Engineer: A serine in a loop of the target is ringed by hydrogen bonds from our starting nanobody. The target is a YrhB domain-containing protein from Spirosoma, possibly one domain of it.

Target: MKTAVLYAFLIITCQSVKKHPTSKMTQQEARTIALEYMKTLDLDKPGEHFVIIDSKIIEKSYAWVFPITTEMHNKTGDIKYAVPGVGPIIVDRQHRTAHIAPTSVPIETYLKYYEDQLKKP

Starting nanobody: QVQLQESGGGLVQPGGSLRLSCAASGSITKKPQVGWYRQPPGKQREWVATIFTRDFPSYADSVKGRFAISRDNAKNTVYLQMNDLKPEDTAVYYCNAEWGLDQSWGQGTQVTVSS

Modelled complex:
């Protein structure tokens, strides 16, 4: 086996895997991660099915942001169907992980903090 | 259950200073983010400051440069140092702790800035 061929293959493979997948995450891929994460939160109760608010999705270079609410609140806009204390789902484009954002701080303030934490070693 | 108790409010003249404390007690398994809100007379509650980690405070524009939030993890206490107070800072101040889907609020402490 030619040593140069094996070496070049390993270098190309490592660079391809590390540099590109998370920066190219589509909204649909992020949405799938967010929906799977929502299941882990056990939010649904009889009459309170949670959905993504499609019109309010935010894209950042480092994350996708999916606000959620009850299906009835999303359909009607009637505040009596809103459930307080349920923040948007943040999907990290690099790590492909999800978490729920706090509701006690403006979302853009939280996103600045989150982005800053990503820059730390 | 986490309980929060604010203290340090009072009456102060414009240009004065106050230090608010938010002491947490109860079962804490994760370090929450802690913040301060205020409710001015006849207005909605508004965000003032949040401390995410000891090294990452954040402030509303109206208080930047005058207020400083800090955290003492050994005492489970968050402080809000309020300097150069203005009549517009008059409000009931609430602390809030949040982690995941859980929140706790204090009962509030009155700050009145009046000549």
């Amino acid at each position: 086996m030619k040593t140069a061929v094996l070496y070049a293959f390993l270098i190309i493979t490592c660079q391809s895997v590390k540099k590109h997948p998370t920066s190219k995450m589509t909204q649909q891929e992020a949405r799938t991660i967010a929906l799977e994460y929502m299941k882990t939160l056990d939010l649904d109760k009889p009459g309170e099915h949670f959905v993504i608010i499609d019109s309010k999705i935010i894209e950042k270079s480092y994350a996708w942001v999916f606000p959620i609410t009850t299906e009835m609140h999303n359909k009607t806009g009637d505040i009596k169907y809103a459930v307080p204390g349920v923040g948007p789902i943040i999907v990290d484009r690099q790590h492909r992980t999800a978490h729920i954002a706090p509701t006690s701080v403006p979302i853009e303030t939280y996103l600045k903090y989150y982005e800053d934490q990503l820059k730390k070693p | 259950q986490v309980q929060l108790q604010e203290s340090g409010g009072g009456l102060v003249q414009p240009g004065g200073s106050l230090r608010l404390s938010c002491a947490a007690s109860g079962s804490i398994t994760k370090k929450p983010q802690v913040g301060w809100y205020r409710q001015p007379p006849g207005k909605q509650r508004e965000w003032v400051a949040t401390i995410f980690t000891r090294d990452f405070p954040s402030y509303a524009d109206s208080v930047k440069g005058r207020f400083a939030i800090s955290r003492d993890n050994a005492k489970n206490t968050v402080y809000l140092q309020m300097n150069d107070l203005k009549p517009e800072d008059t409000a009931v101040y609430y602390c809030n702790a949040e982690w995941g889907l859980d929140q706790s609020w204090g009962q509030g402490t009155q700050v009145t800035v009046s000549s």

What surrounds that serine?

Analyst: It is the target's S104, in a loop running from P102 to P106, followed by a helix carrying T109, Y110, Y113 and D116. The binder's CDR1, CDR3 and framework meet the loop, while CDR2 covers the helix. Numbering is sequential along each chain, with no antibody scheme. All structures and binding effects here are computed, not measured.

Engineer: What does Q103L do in the binder's CDR3?

Analyst: It is predicted to impair binding severely, leaving no reliable pose. The glutamine hydrogen-bonds to the target's T103, which leucine cannot do, though that loss alone may not explain so large a drop.

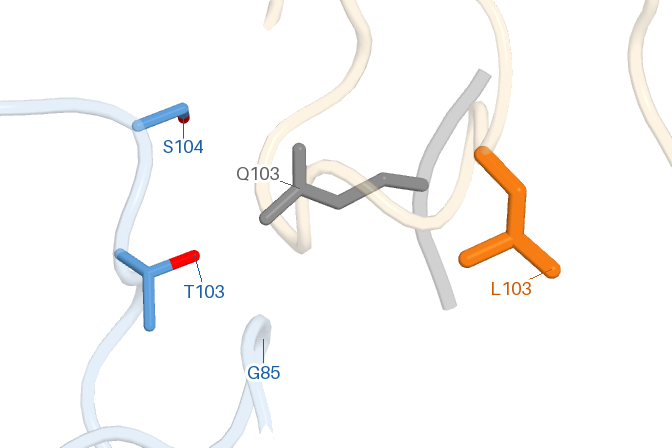
Q103L overlaid on the earlier pose near target G85, T103 and S104, with the old side chain gray, the new one orange and target residues blue. The close-ups each come from a single predicted structure, whose polar contacts are dashed; the text follows the consensus of the predictions, so the two can differ.

Engineer: And T50N/F52E/F56L in CDR2?

Analyst: Predicted affinity is far lower, and the pose is uncertain. T50 only grazes the target, but F52 lies against its V105, T109, Y110 and Y113, and F56 against Y113 and D116. Removing both rings and putting a charge on that largely nonpolar patch is the likely cost.

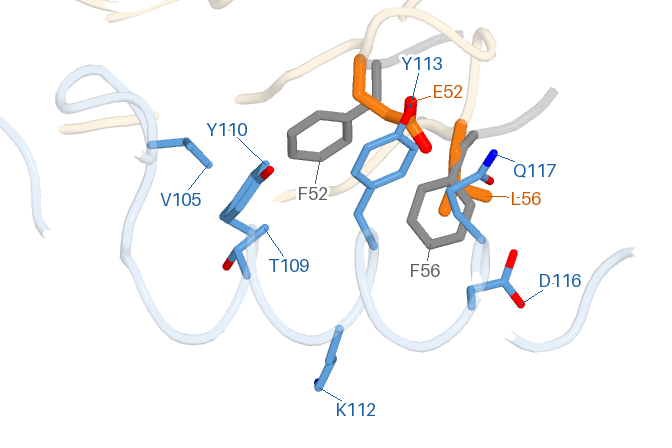
F52E and F56L overlaid on the earlier pose near target V105, Y110, Y113 and D116.

Engineer: What about F56M alone?

Analyst: It is predicted to be harmful. Methionine keeps the contact with the target's Y113 but loses D116, and the binder's F52 leaves Y110. The binder's T50 gains contact with V105, while its R54 ends up near the target's K120, another positive charge. A flexible chain seems a poor substitute for a flat ring.

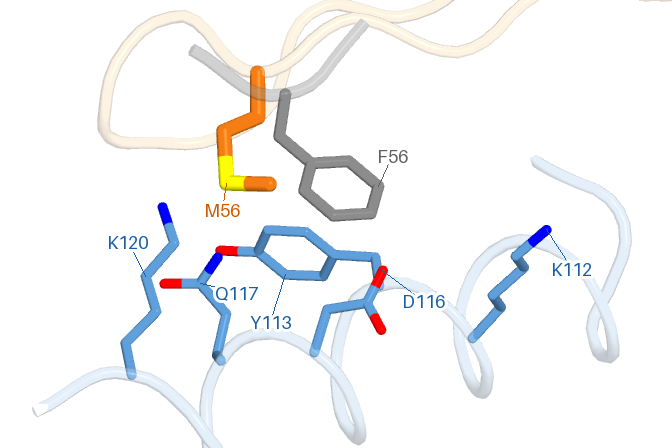
F56M beside target Y113, D116 and K120.

Engineer: How does Q33L fare in CDR1?

Analyst: The mutation is predicted to diminish binding. Leucine still rests on the target's P102 but gives up glutamine's hydrogen bond to S104. The binder's N96 loses its bond to that serine too, suggesting a disturbed polar network.

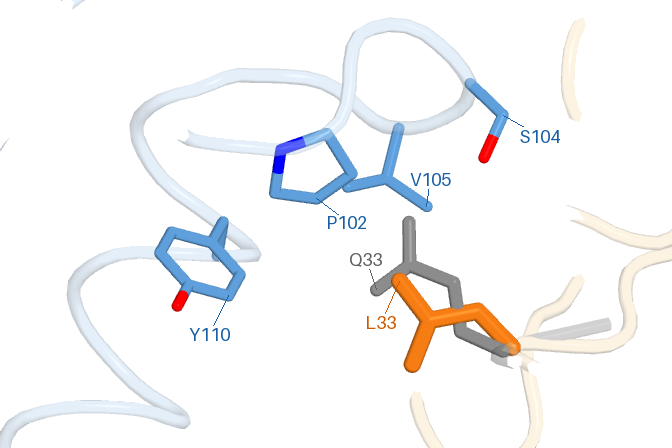
Q33L beside target P102 and S104.

Engineer: And T50S/T53N/E98P?

Analyst: This mutant is predicted to be very harmful, with no dependable placement. T53 normally touches the target's Y113, but my main suspect is E98P in CDR3. The glutamate lies along the target's P102, T103 and S104, hydrogen-bonding to the side chains and backbone of the latter two. Proline cannot reproduce that.

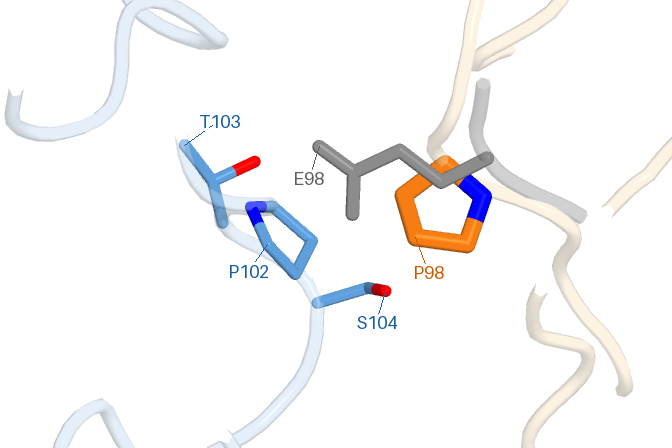
E98P overlaid on the earlier pose near target P102, T103 and S104.

Engineer: What comes of F56T/S58G/E98Q?

Analyst: Predicted affinity is much lower, again without a clear pose. Glutamine keeps E98's shape but swaps an acceptor oxygen for a donor group, which may suit the target's hydroxyls and backbone less well. Threonine also removes the F56 ring, and glycine may loosen CDR2, so the blame cannot be assigned.

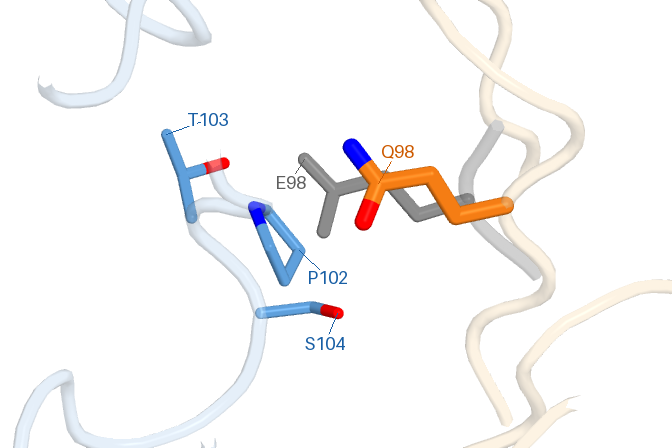
E98Q overlaid on the earlier pose near target P102, T103 and S104.

Engineer: What about Q33E?

Analyst: It is predicted to impair binding. Glutamate only brushes the target's P102 and S104, without the hydrogen bond. The pose shifts, taking the binder's F52 off T109 and F56 off D116. Neither a nonpolar nor an acidic side chain seems to replace the neutral amide here.

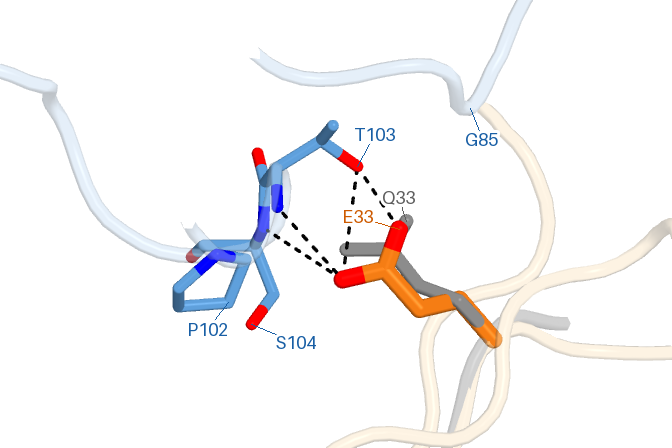
Q33E near target P102 and S104, with the old binder overlaid on the new pose.

Engineer: And F56L by itself?

Analyst: Binding is predicted to diminish sharply. Leucine merely skims the target's Y113, Q117 and K120, and the binder's R54 again approaches K120. As with methionine, greasiness alone seems insufficient, perhaps because the ring's breadth is needed to span Y113 and D116.

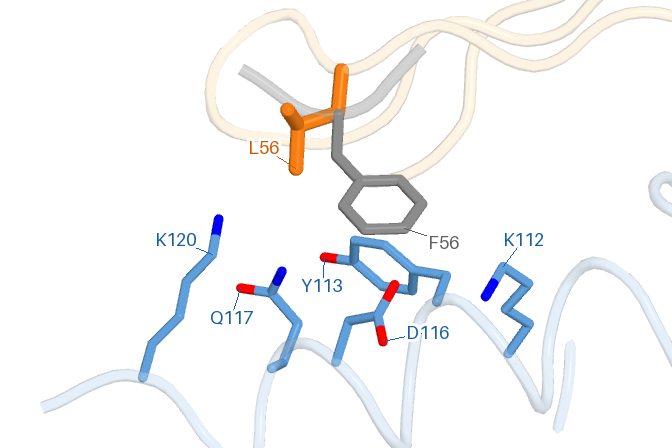
F56L beside target Y113, D116, Q117 and K120.

Engineer: How about T50S/F56H/N96D?

Analyst: The combination is predicted to be very harmful, and its pose is unresolved. Histidine offers the target's Y113 a smaller, more polar ring. N96D turns a CDR3 partner of the target's S104 into an acid, possibly crowding E98 with like charge. Either could contribute.

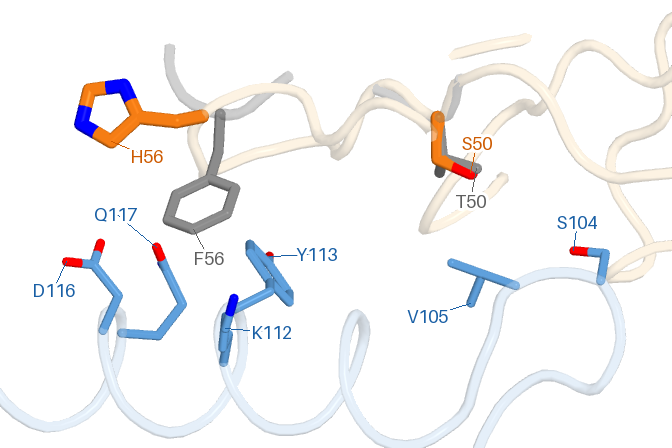
F56H and T50S overlaid on the earlier pose near target S104, V105, Y113 and D116.

Engineer: And F52R/N96G/Q103N?

Analyst: Predicted affinity falls steeply, with no trustworthy pose. Arginine brings charge to the patch F52 covers, glycine removes a bond to the target's S104, and asparagine may be too short to reach its T103.

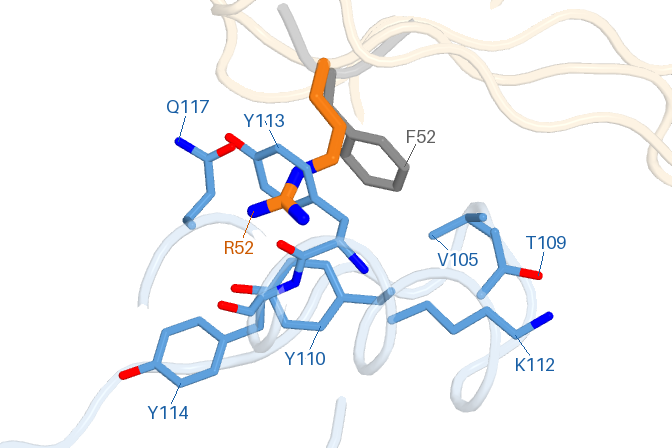
F52R overlaid on the earlier pose near target V105, T109, Y110 and Y113.

Engineer: What does F52R/L101I/Q103D do?

Analyst: It too is predicted to impair binding heavily, and no pose stands out. Besides the arginine and a shorter, charged residue at binder position 103, it reshapes CDR3's L101, which nestles against the target's L41, L43 and I100. These effects cannot be separated.

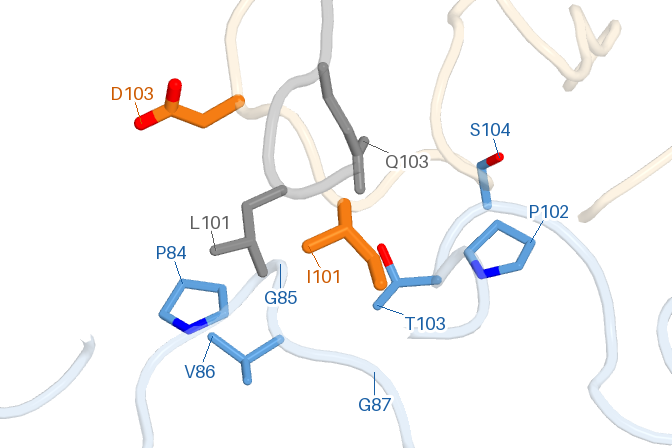
L101I and Q103D overlaid on the earlier pose near target G85, V86, T103 and S104.

Engineer: And Q33R/T53R/Q103L?

Analyst: Predicted affinity is far lower, with the placement in doubt. Bulky arginines replace residues touching the target's P102, S104 and Y113, but Q103L alone already gives a large predicted loss in this design, so their share is unknown.

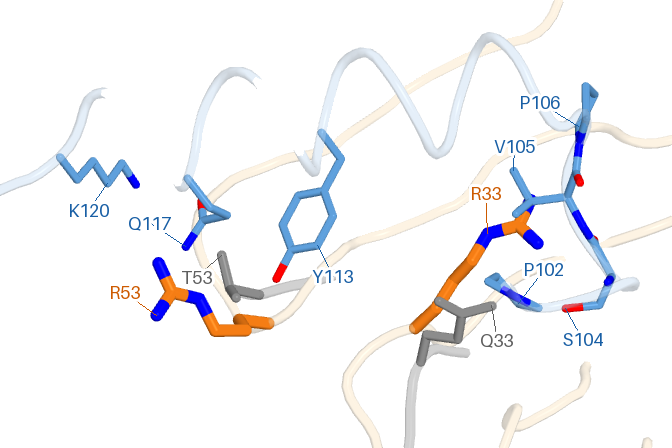
Q33R and T53R overlaid on the earlier pose near target P102, S104, Y113 and K120.

Engineer: What about F52L/S58A/L101E?

Analyst: These mutations are predicted to be very harmful, and the model cannot settle on a pose. S58 has little contact to lose. More probably, leucine underfills F52's place, or glutamate suits the target's nonpolar L41, L43 and I100 poorly.

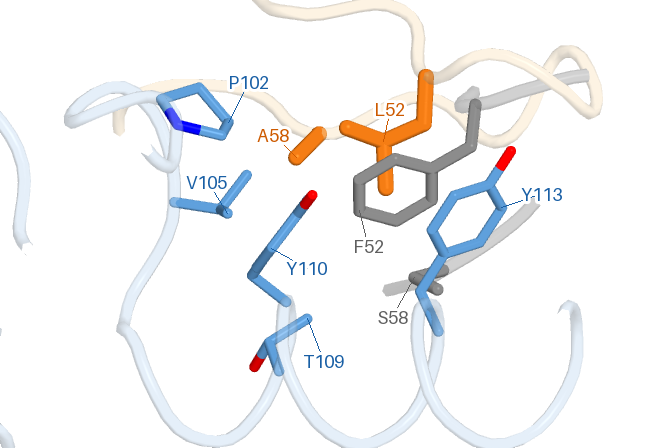
F52L and S58A near target V105, T109, Y110 and Y113.

Engineer: And F52Y/F56M/E98M?

Analyst: Binding is predicted to diminish greatly, without a credible pose. F56M is already unfavorable, and E98M strips the carboxylate that bonds to the target's T103 and S104. That leaves tyrosine's effect at binder position 52 open.

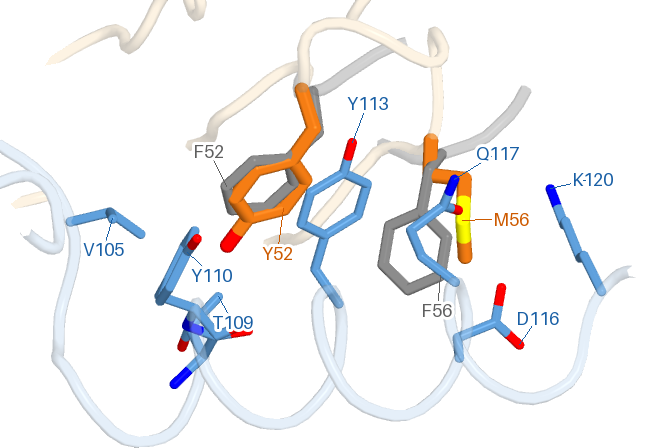
F52Y and F56M overlaid on the earlier pose near target V105, Y110, Y113 and D116.

Engineer: How does F52L/T53D/G100Y fare?

Analyst: Predicted affinity is much lower. There are new contacts: the binder's D53 hydrogen-bonds to the target's Y113, and its Y100 reaches L41. But L52 keeps only Y113, while the binder's W47 loses T109 and L101 loses L43. The gains apparently fail to offset the thinner packing.

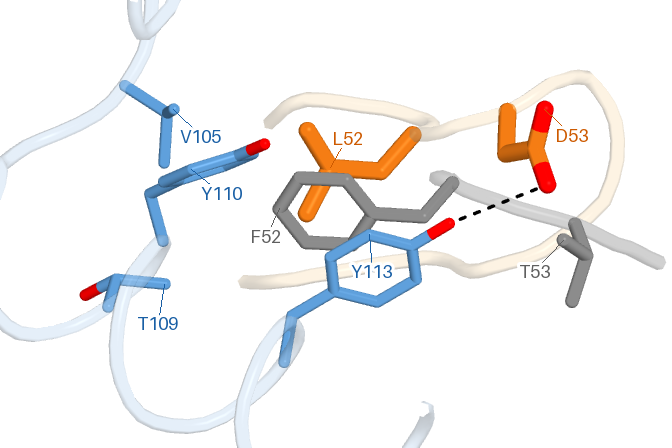
F52L and T53D beside target V105, T109, Y110 and Y113.

Engineer: And F52I alone?

Analyst: It is predicted to impair binding drastically, leaving the pose undetermined. Isoleucine is hydrophobic too, so the broad ring itself probably matters for bridging the target's V105 and the helix tyrosines. None of the mutants so far displaces the starting design.

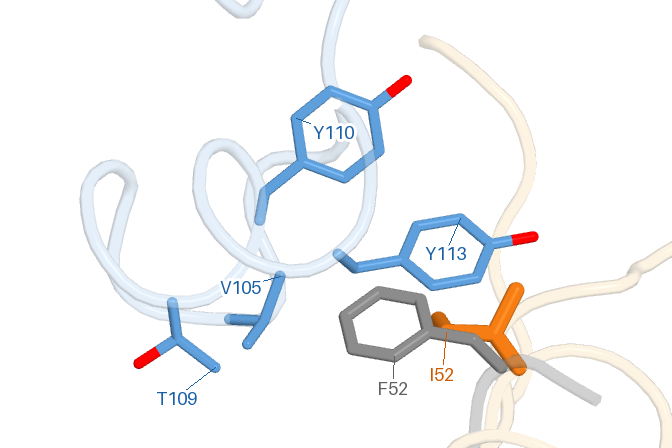
F52I overlaid on the earlier pose near target V105, T109, Y110 and Y113.

Engineer: What does R54D do in CDR2?

Analyst: It is predicted to boost binding, and becomes the best design so far. Arginine has no stable contact, whereas aspartate sits against the target's Y113 and hydrogen-bonds to it and Q117. A negative charge should also suit nearby K120. This seems to outweigh the binder's F52 leaving T109, F56 leaving D116 and E98 losing a bond to T103.

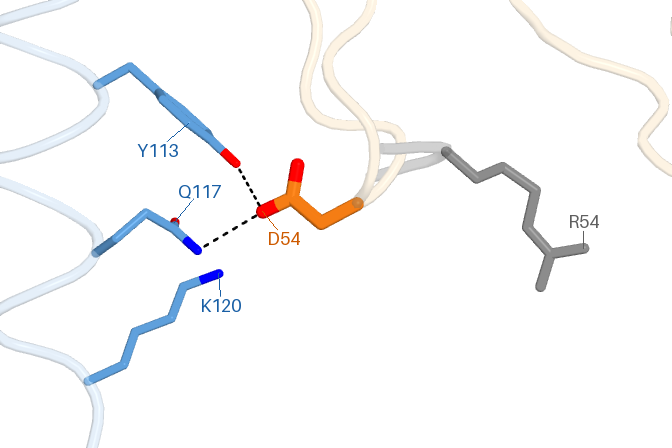
R54D near target Y113, Q117 and K120, with the old binder overlaid on the new pose.

Engineer: What about T29A/T53R/Q103L on top of R54D?

Analyst: Together they are predicted to be harmless but no help, so only R54D is carried forward. Binder positions 29 and 53 make no lasting contact before or after. L103 loses the bond to the target's T103, and Q33 and N96 lose theirs to S104, while the binder's E98 regains its hold on T103. The contacts don't fully explain why Q103L is tolerated here and not earlier.

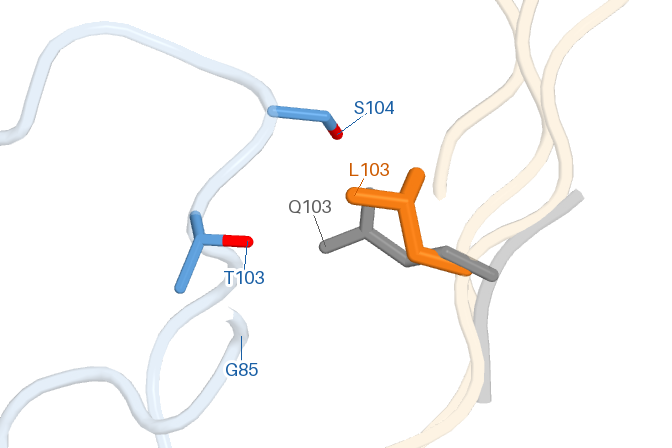
Q103L beside target G85, T103 and S104.

Engineer: And K31I/F56Y/S58A on the R54D design?

Analyst: This mutant is predicted to improve binding, and becomes the best design so far. CDR1's position 31 stays out of contact, and position 58 still just grazes the target's T109. Y56 keeps a ring against Y113 and adds packing and a hydrogen bond to D116, making it the likeliest contributor, though it is not isolated. The binder's T53 gains a bond to Y113 as D54 loses its own, and E98 regains a bond to T103 as Q33 loses its bond to S104.

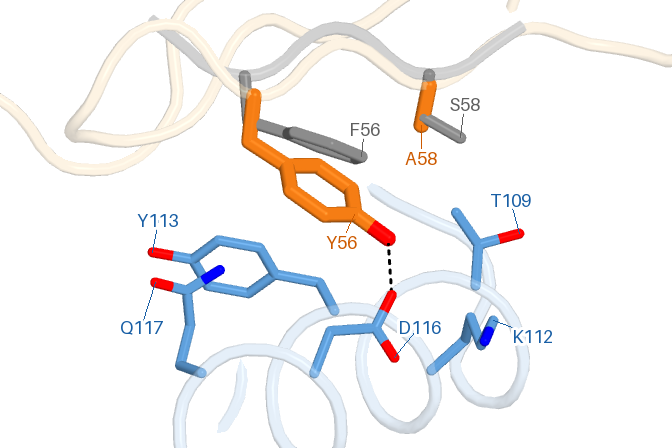
F56Y and S58A near target T109, Y113 and D116.

Engineer: Which design comes out best overall?

Analyst: The one carrying K31I/R54D/F56Y/S58A. Its predicted affinity is far higher than the start's, and its interface is modelled with confidence, including a salt bridge from the binder's D54 to the target's K120.

Final nanobody: QVQLQESGGGLVQPGGSLRLSCAASGSITKIPQVGWYRQPPGKQREWVATIFTDDYPAYADSVKGRFAISRDNAKNTVYLQMNDLKPEDTAVYYCNAEWGLDQSWGQGTQVTVSS

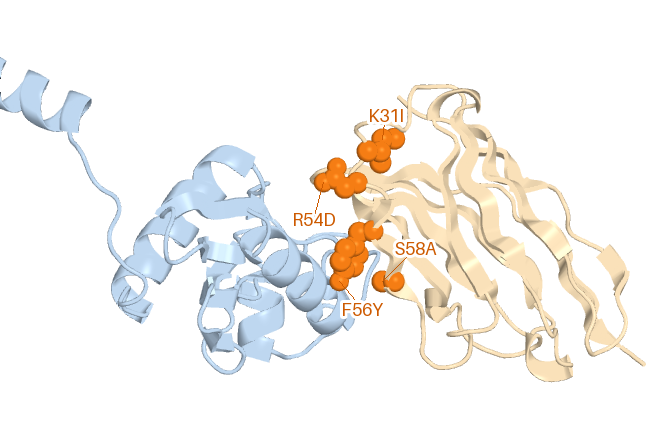
The whole final complex, with the target pale blue, the binder pale orange and side chains that differ from the start as orange spheres.

Engineer: So what does this target want from a binder?

Analyst: Along its helix, the predictions favor aromatic rings: F52 over the target's V105, Y110 and Y113, and Y56 over Y113 with a hydrogen bond to D116. They favor an acid at binder position 54, facing K120.

At the target's T103 and S104 they favor polar partners, chiefly E98, supported by Y37 and by Q103, whose importance depends on context. Q33 is best kept against the target's P102. The binder's W47 covers V105 and P106, and L101 supplies a nonpolar contact with the target's I100.

They argue against aliphatic replacements at binder positions 52 and 56, leucine or glutamate at 33, and a positive charge at 54. Replacing E98 also looks risky, although that evidence comes only from combined mutations.